User: A tyrosine sits on a loop at one edge of this binding site. The target is an Ig-like domain-containing protein from Sordariales, and the binder is a 65-residue minibinder with two helices.

Target: MVGLMKLFASAALLAQGALAVPTELAKRGEGIHLFNCRPFGGAGVPQTWISIVVYCANDSDCSSLGYSPPSDNVCVKGTSTSSEVYHVWEGGSQSCTFPTGVTFTWNIPSGAQSQPNYSSVGSGSNGYRSFAGFKDDHVNGASYNYHSCEKIYYYI

Starting binder: QIDFEGYEFDEEVLRFIRNEMEQMFDALEKGLITEEDFEEAFERFLEQLERILERKEEERRRARQ

In silico complex, binder last:
Amino acid sequence: MVGLMKLFASAALLAQGALAVPTELAKRGEGIHLFNCRPFGGAGVPQTWISIVVYCANDSDCSSLGYSPPSDNVCVKGTSTSSEVYHVWEGGSQSCTFPTGVTFTWNIPSGAQSQPNYSSVGSGSNGYRSFAGFKDDHVNGASYNYHSCEKIYYYI
Amino acid sequence: QIDFEGYEFDEEVLRFIRNEMEQMFDALEKGLITEEDFEEAFERFLEQLERILERKEEERRRARQ
């Protein structure tokens, strides 16, 4: 049972971890990651399950645990009011246009859902360059707009 | 590395903890979720954290081969 005691234990754990200073991430080229995100429960948080495309100028950010992307780098590809129903990333050419006006296009084969992690899933393009795409079912993900997000695919 | 009661939390794990907890506390403070909703989100967070730590331990074990 999670109660106020667990909340205080979490605060103590976070306080002990506050001595750890974040280290600068290794510089990498740009990357694009595809996530499925579940909302926190509660009437004050829209109960929408979202599927998002996230751009990073340095892919080390998108690859890191718990990355919190700025909203300009997030493109919402799909939303659902049905619990745990996400956008179908596979099965044809698809695209998403970021708030910046840049459009990323990909084409993931329908069989990709059953492939092991790091299997190639084809290429993507943002109109400036081509990216190589891979399957990634990492449990670690991103934190976005009162959603907890899990990785599905990435492009580098 | 800092060892908390048998766990090793590297900076990546600490960033994950901070970012997820910041979301949960912010939602609670703004009244977007109830305390019951927060407890549910926190239990899911703990499950995710456990999976992350287990995978990192497995990676360390494989690196010794």

How do they meet?

Advisor: That tyrosine is the target's Y146, surrounded by binder residues Q23, D26, A27, K30 and L32. The binder also reaches the target's F40, L65, V139 and N-terminal helix. Every structure and outcome here, however believable, is computed rather than measured.

User: The baseline is the best design so far. Round 1 makes two binder replacements, E11->L in helix 1 and L32->W in the connecting loop. E11 hydrogen-bonds to target T23, while L32 touches Y146 and pairs its backbone with G44. Does the variant bind less or more avidly?

Advisor: Less avidly, by prediction. It has no reliable pose, so contacts cannot explain the loss. The starting design stays.

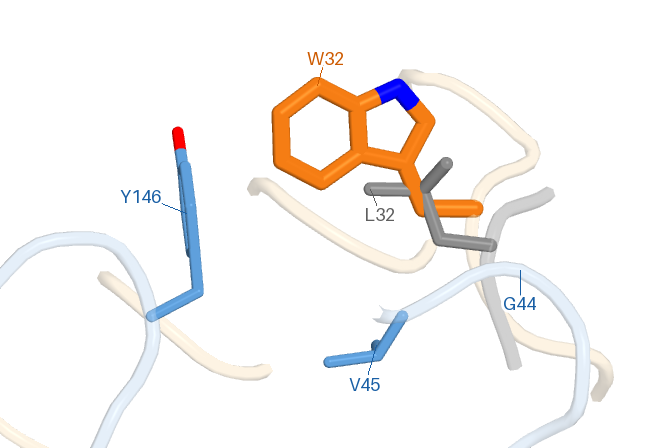
L32->W near target G44, V45 and Y146, with the old side chain gray, the new one orange and the target's residues blue. Each close-up shows one of several predicted models, with close polar atoms joined by dashes; a bond that most other predictions lack is treated as absent in the text.

User: Round 2 tries D10->Y and E11->F in helix 1. D10 has no lasting contact, and E11 bonds to target T23. What is the expected effect?

Advisor: It is expected to enhance binding, and both replacements enter the baseline. The binder shifts, placing Y10 against target L19 and F11 against Q16, while binder L14 and I17 find new partners on the N-terminal helix. Aromatic rings probably suit this largely nonpolar stretch better than acids do.

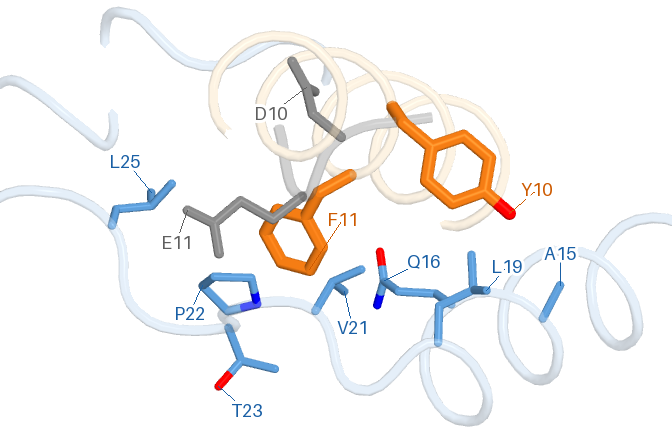
D10->Y and E11->F near target Q16, L19 and T23.

User: Round 3 pairs F11->L with Q23->N. F11 rests on target Q16. Q23, late in helix 1, touches target F40, S143 and Y146 and bonds to the backbone of Y146 and H147. Any binding benefit?

Advisor: None, it is a predicted liability. L11 has no stable partner, and N23 keeps only target F40. Both smaller side chains may lack the necessary reach.

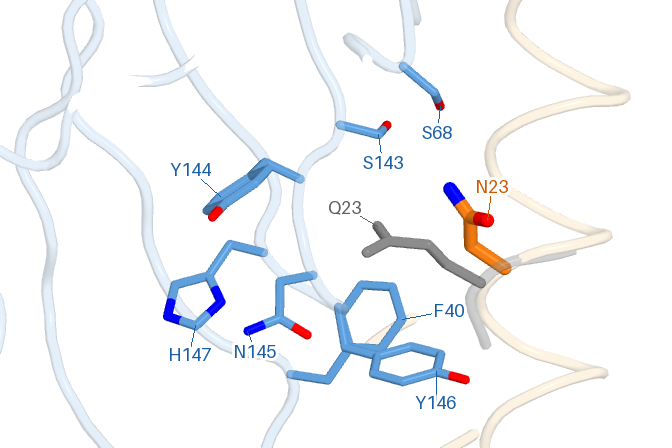
Q23->N near target F40, S143, Y146 and H147.

User: Round 4 makes R15->M in helix 1 and F42->I in helix 2. R15 touches target L25 and hydrogen-bonds to S64, and F42 meets target M5. Is binding diminished?

Advisor: Yes, predicted binding is diminished. Neither new residue holds a contact, and binder Y10, F11 and L14 lose packing too. Removing a hydrogen-bond donor and a large ring may loosen both helices.

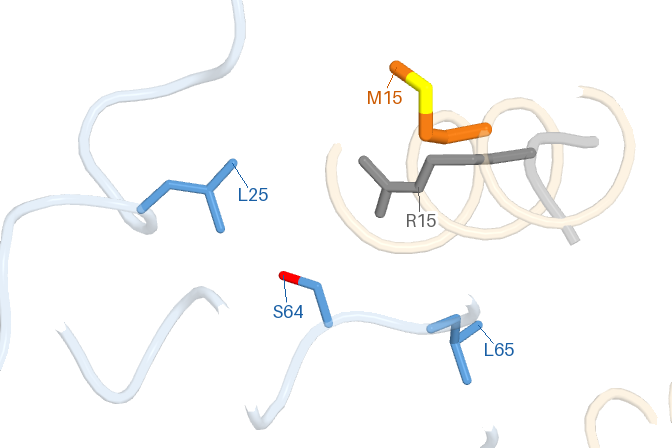
R15->M near target L25, S64 and L65.

User: Round 5 tries R18->Y in helix 1 and R44->F in helix 2. R18 lies against target L13, and R44 against the like-charged target R38. Is stronger binding predicted?

Advisor: No, it appears weaker in the model. The rings keep the same partners, while binder A41 loses target F40. Removing the charge repulsion sounds helpful, and the contacts do not clearly explain the result.

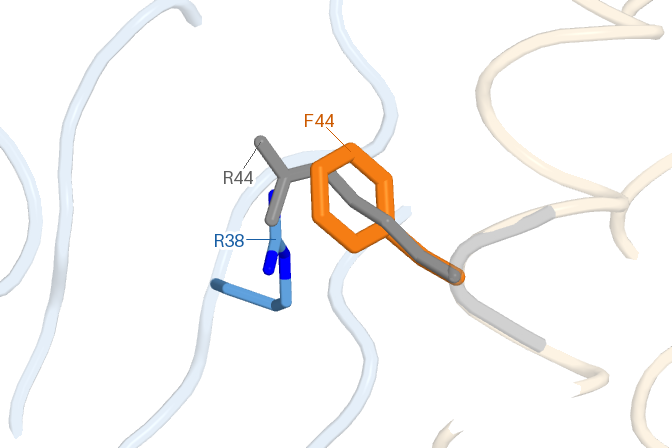
R44->F beside target R38.

User: Round 6 puts G6->P and L14->P into helix 1. G6 has no regular partner, and L14 touches target A12 and Q16. Is binding less or more avid than the baseline's?

Advisor: More avid, as computed, so both prolines carry forward. P6 stays free and P14 keeps the same partners. The pose shifts: binder F16 gains target G141 and E20 packs against F40 and S148, while binder F11, I17 and R18 lose contacts. Proline usually disrupts helices, but here it may reshape helix 1 usefully.

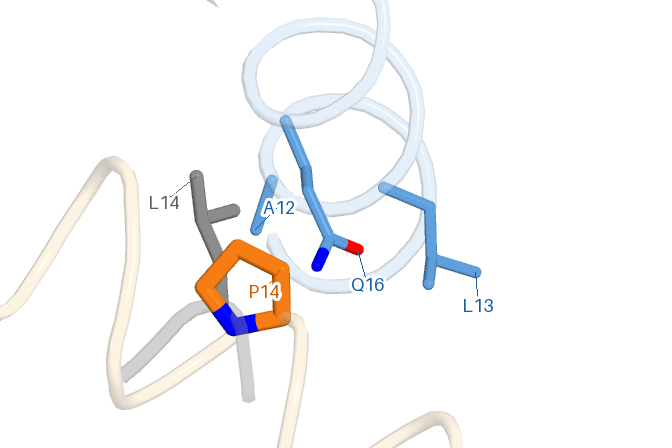
L14->P near target A12, L13 and Q16.

User: Round 7 combines Q23->M with K56->R, late in helix 2. Q23 now touches target F40 and S143 and bonds to the backbone of N145 and Y146. K56 leans on target V139. What effect is expected?

Advisor: Enhanced binding is expected, and both join the baseline. M23 nestles among target F40, S143, Y144, Y146 and H147, and R56 adds a hydrogen bond to the V139 backbone. Flexible, nonpolar methionine plausibly suits those rings, though either replacement could supply the gain.

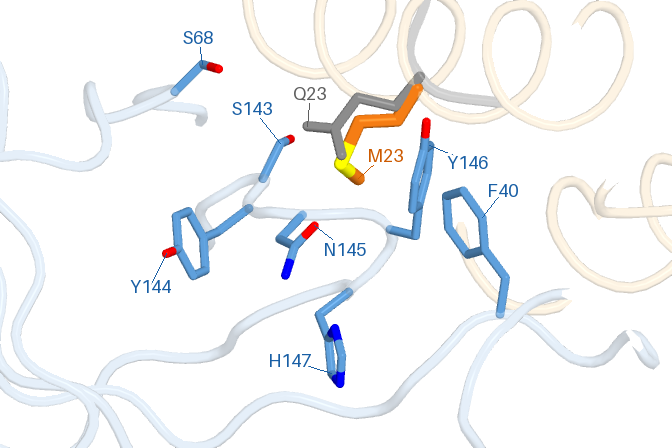
Q23->M among target F40, S143, Y144, Y146 and H147.

User: Round 8 makes E20->A in helix 1 and R51->K in helix 2. E20 hydrogen-bonds to target S143 and S148, and R51 forms a salt bridge with target E150. Any benefit?

Advisor: None, the pair is a modelled liability. A20 only grazes target F40 and S143, and K51 does not keep the bridge despite its charge. Losing these polar links is the likely cost.

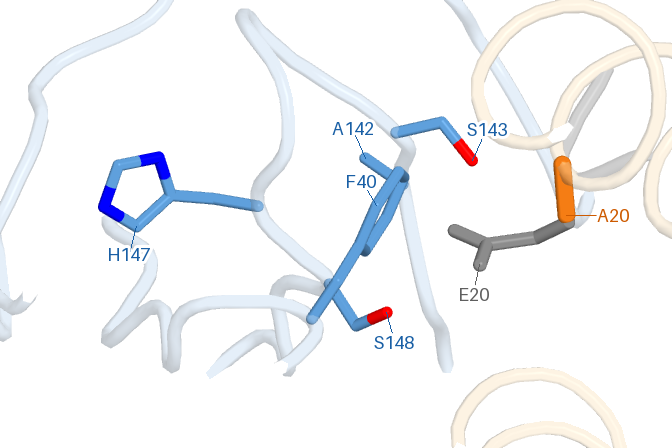
E20->A near target F40, S143 and S148.

User: Round 9 tries L46->V and L49->N in helix 2. Both leucines touch target M5, and L46 also meets K6. Does binding diminish?

Advisor: Yes, and the predicted drop is large. No dependable pose emerges. A shorter, less helix-friendly valine and a polar asparagine may spoil the nonpolar face offered to M5, or destabilize the helix itself.

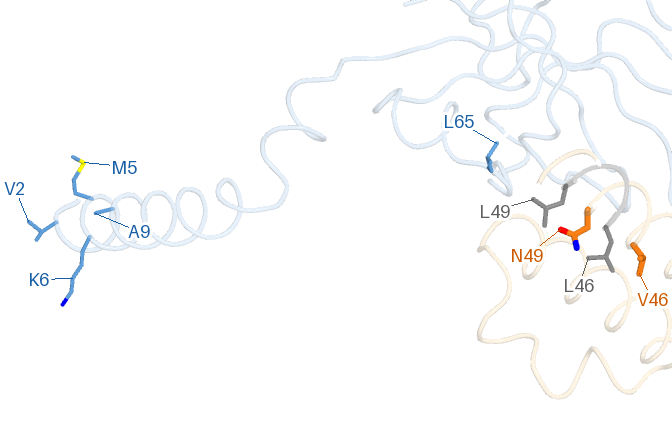
L46->V and L49->N near target V2, M5, K6 and A9.

User: Round 10 pairs E12->Q with E20->L in helix 1. E12 touches target S64 and L65 and bonds to the L65 backbone, while E20 bonds to S143 and S148. Is this predicted to bind more strongly?

Advisor: No, it is predicted to bind far more weakly. Q12 keeps only its packing against target L65, and L20 lies against F40. Leucine cannot hydrogen-bond to the serines, and nonpolar contact seems a poor substitute.

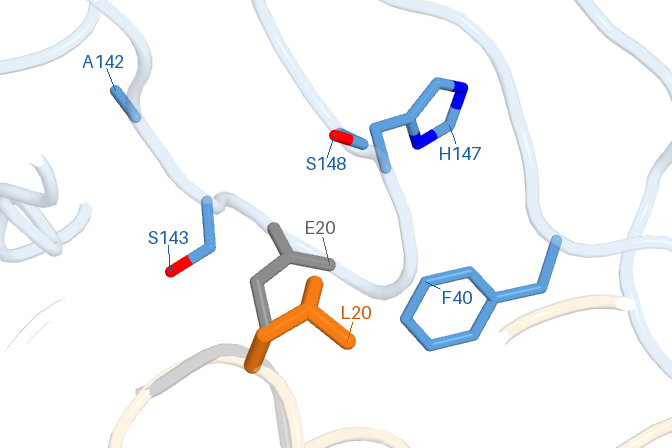
E20->L near target F40, S143 and S148.

User: Round 11 makes P14->R and E58->A. P14 sits against target A12 and Q16, and E58, late in helix 2, has no settled contact. Less or more avid?

Advisor: Far less avid, in the prediction. R14 retains only Q16, and A58 stays unengaged. The binder moves, and its F9 leaves target F8, A12 and A15. Proline may help position that part of helix 1.

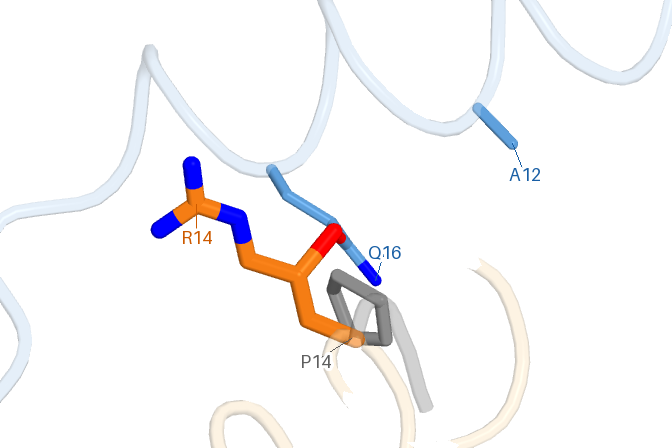
P14->R near target A12 and Q16.

User: Round 12 tries F11->M and D26->E in helix 1. F11 now touches target T23 and L25, and D26 packs against and hydrogen-bonds to Y146. What should happen to binding?

Advisor: It is expected to diminish greatly. The pose is too uncertain to assign contacts. Losing the ring or lengthening the acid beside Y146 could be responsible, but that is conjecture.

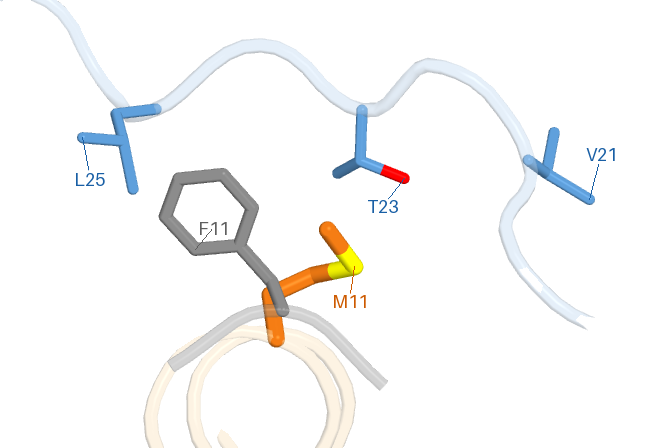
F11->M near target V21, T23 and L25.

User: Round 13 combines E12->D and M23->Q. E12 holds target S64 and L65, and M23 sits in the aromatic cluster around F40 and Y146. Any gain in binding?

Advisor: None, it is a large predicted liability. D12 just brushes target L65. Q23 touches F40 and S143 and bonds to the Y146 backbone, but packs less widely than methionine. The pose shifts, taking binder F9 from the N-terminal helix to target S63 and S64. Both replacements plausibly loosen an anchor.

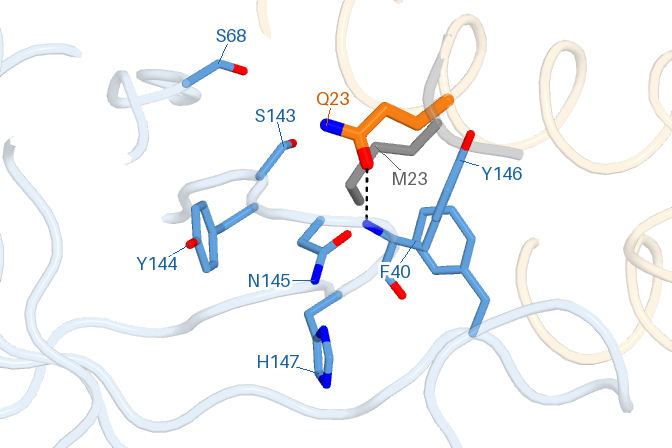
M23->Q near target F40, S143 and Y146.

User: Round 14 makes E43->D and I52->Y in helix 2. E43 skims target V2 and K6, and I52 fits among target L65, V139 and N140. Is binding diminished?

Advisor: Yes, sharply, according to the model. D43 has no persistent contact, Y52 loses N140, and binder F9 again leaves the N-terminal helix. Tyrosine may be too bulky for the space isoleucine fills.

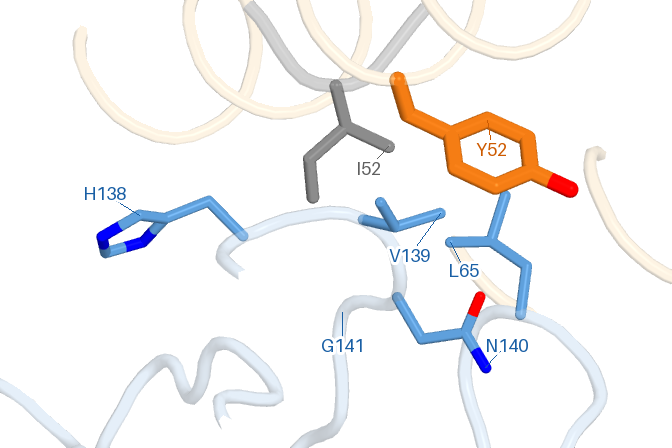
I52->Y near target L65, V139 and N140.

User: Round 15 tries P14->E and E20->D. P14 touches target A12 and Q16, and E20 links S143 and S148. Is tighter binding predicted?

Advisor: No, computed binding appears far weaker. E14 finds no steady partner, D20 bonds only to S143, and the pose shifts, dislodging binder F9. Aspartate is probably too short to span both serines, and losing the proline may add to the damage.

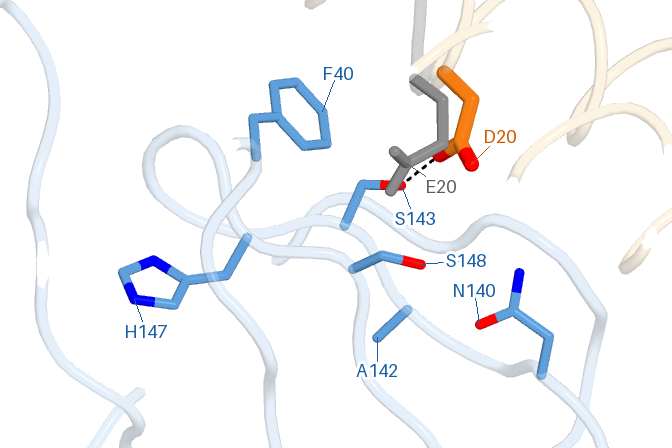
E20->D near target S143, H147 and S148.

User: Round 16 pairs E20->Q with R56->K. E20 bonds to those same serines, and R56 touches target V139 and bonds to its backbone. Does it bind less or more avidly?

Advisor: Less avidly, by prediction. Q20 keeps its bonds to both serines, K56 touches V139 without the backbone bond, and binder R15 loses its bond to target S64. A charged glutamate may accept hydrogen bonds better, or the arginine may matter more. The pairing cannot separate them.

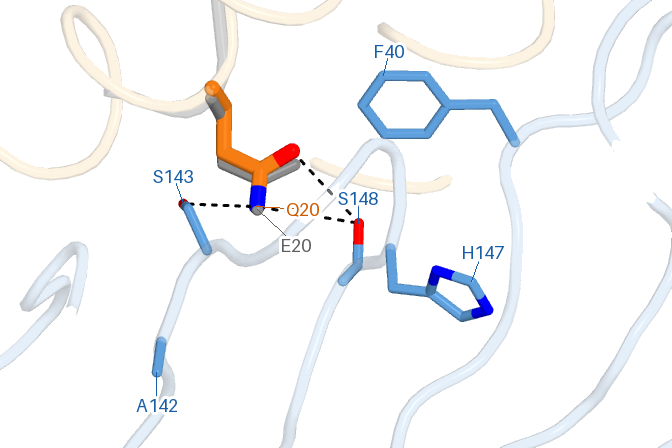
E20->Q near target F40, S143 and S148.

User: Which design is best overall?

Advisor: The baseline from round 7, carrying G6->P, D10->Y, E11->F, L14->P, Q23->M and K56->R. It is predicted to bind far better than the start, with a confidently modelled interface.

Its sequence: QIDFEPYEFYFEVPRFIRNEMEMMFDALEKGLITEEDFEEAFERFLEQLERILERREEERRRARQ

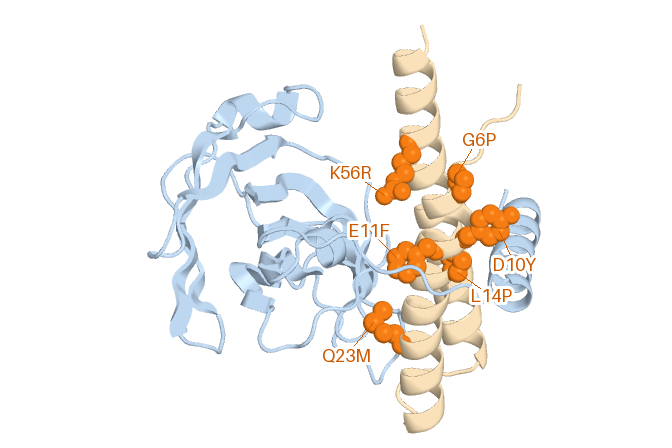
The whole final complex, with the target pale blue, the binder pale orange and side chains that differ from the start as orange spheres.

User: What does this target want from a binder?

Advisor: The replacements all come in pairs, so single-position preferences are inferences. The predictions favor aromatic residues at binder positions 9 to 11, facing the target's N-terminal helix and the loop after it, with proline at 14 and leucines at 46 and 49 against target M5. They favor methionine at 23 among target F40 and Y146, aspartate at 26 beside that tyrosine, and a compact nonpolar residue at 52.

Among polar links, they favor binder E20 spanning target S143 and S148, E12 and R15 at the target's L65 loop, R51 paired with target E150, and R56 reaching the V139 backbone. They disfavor shortening or neutralizing those glutamates, trading those arginines for lysine or methionine, trimming the nonpolar face of helix 2 and adding bulk at 52. Every variant that pulls binder F9 off the target's N-terminal helix is predicted to bind far worse.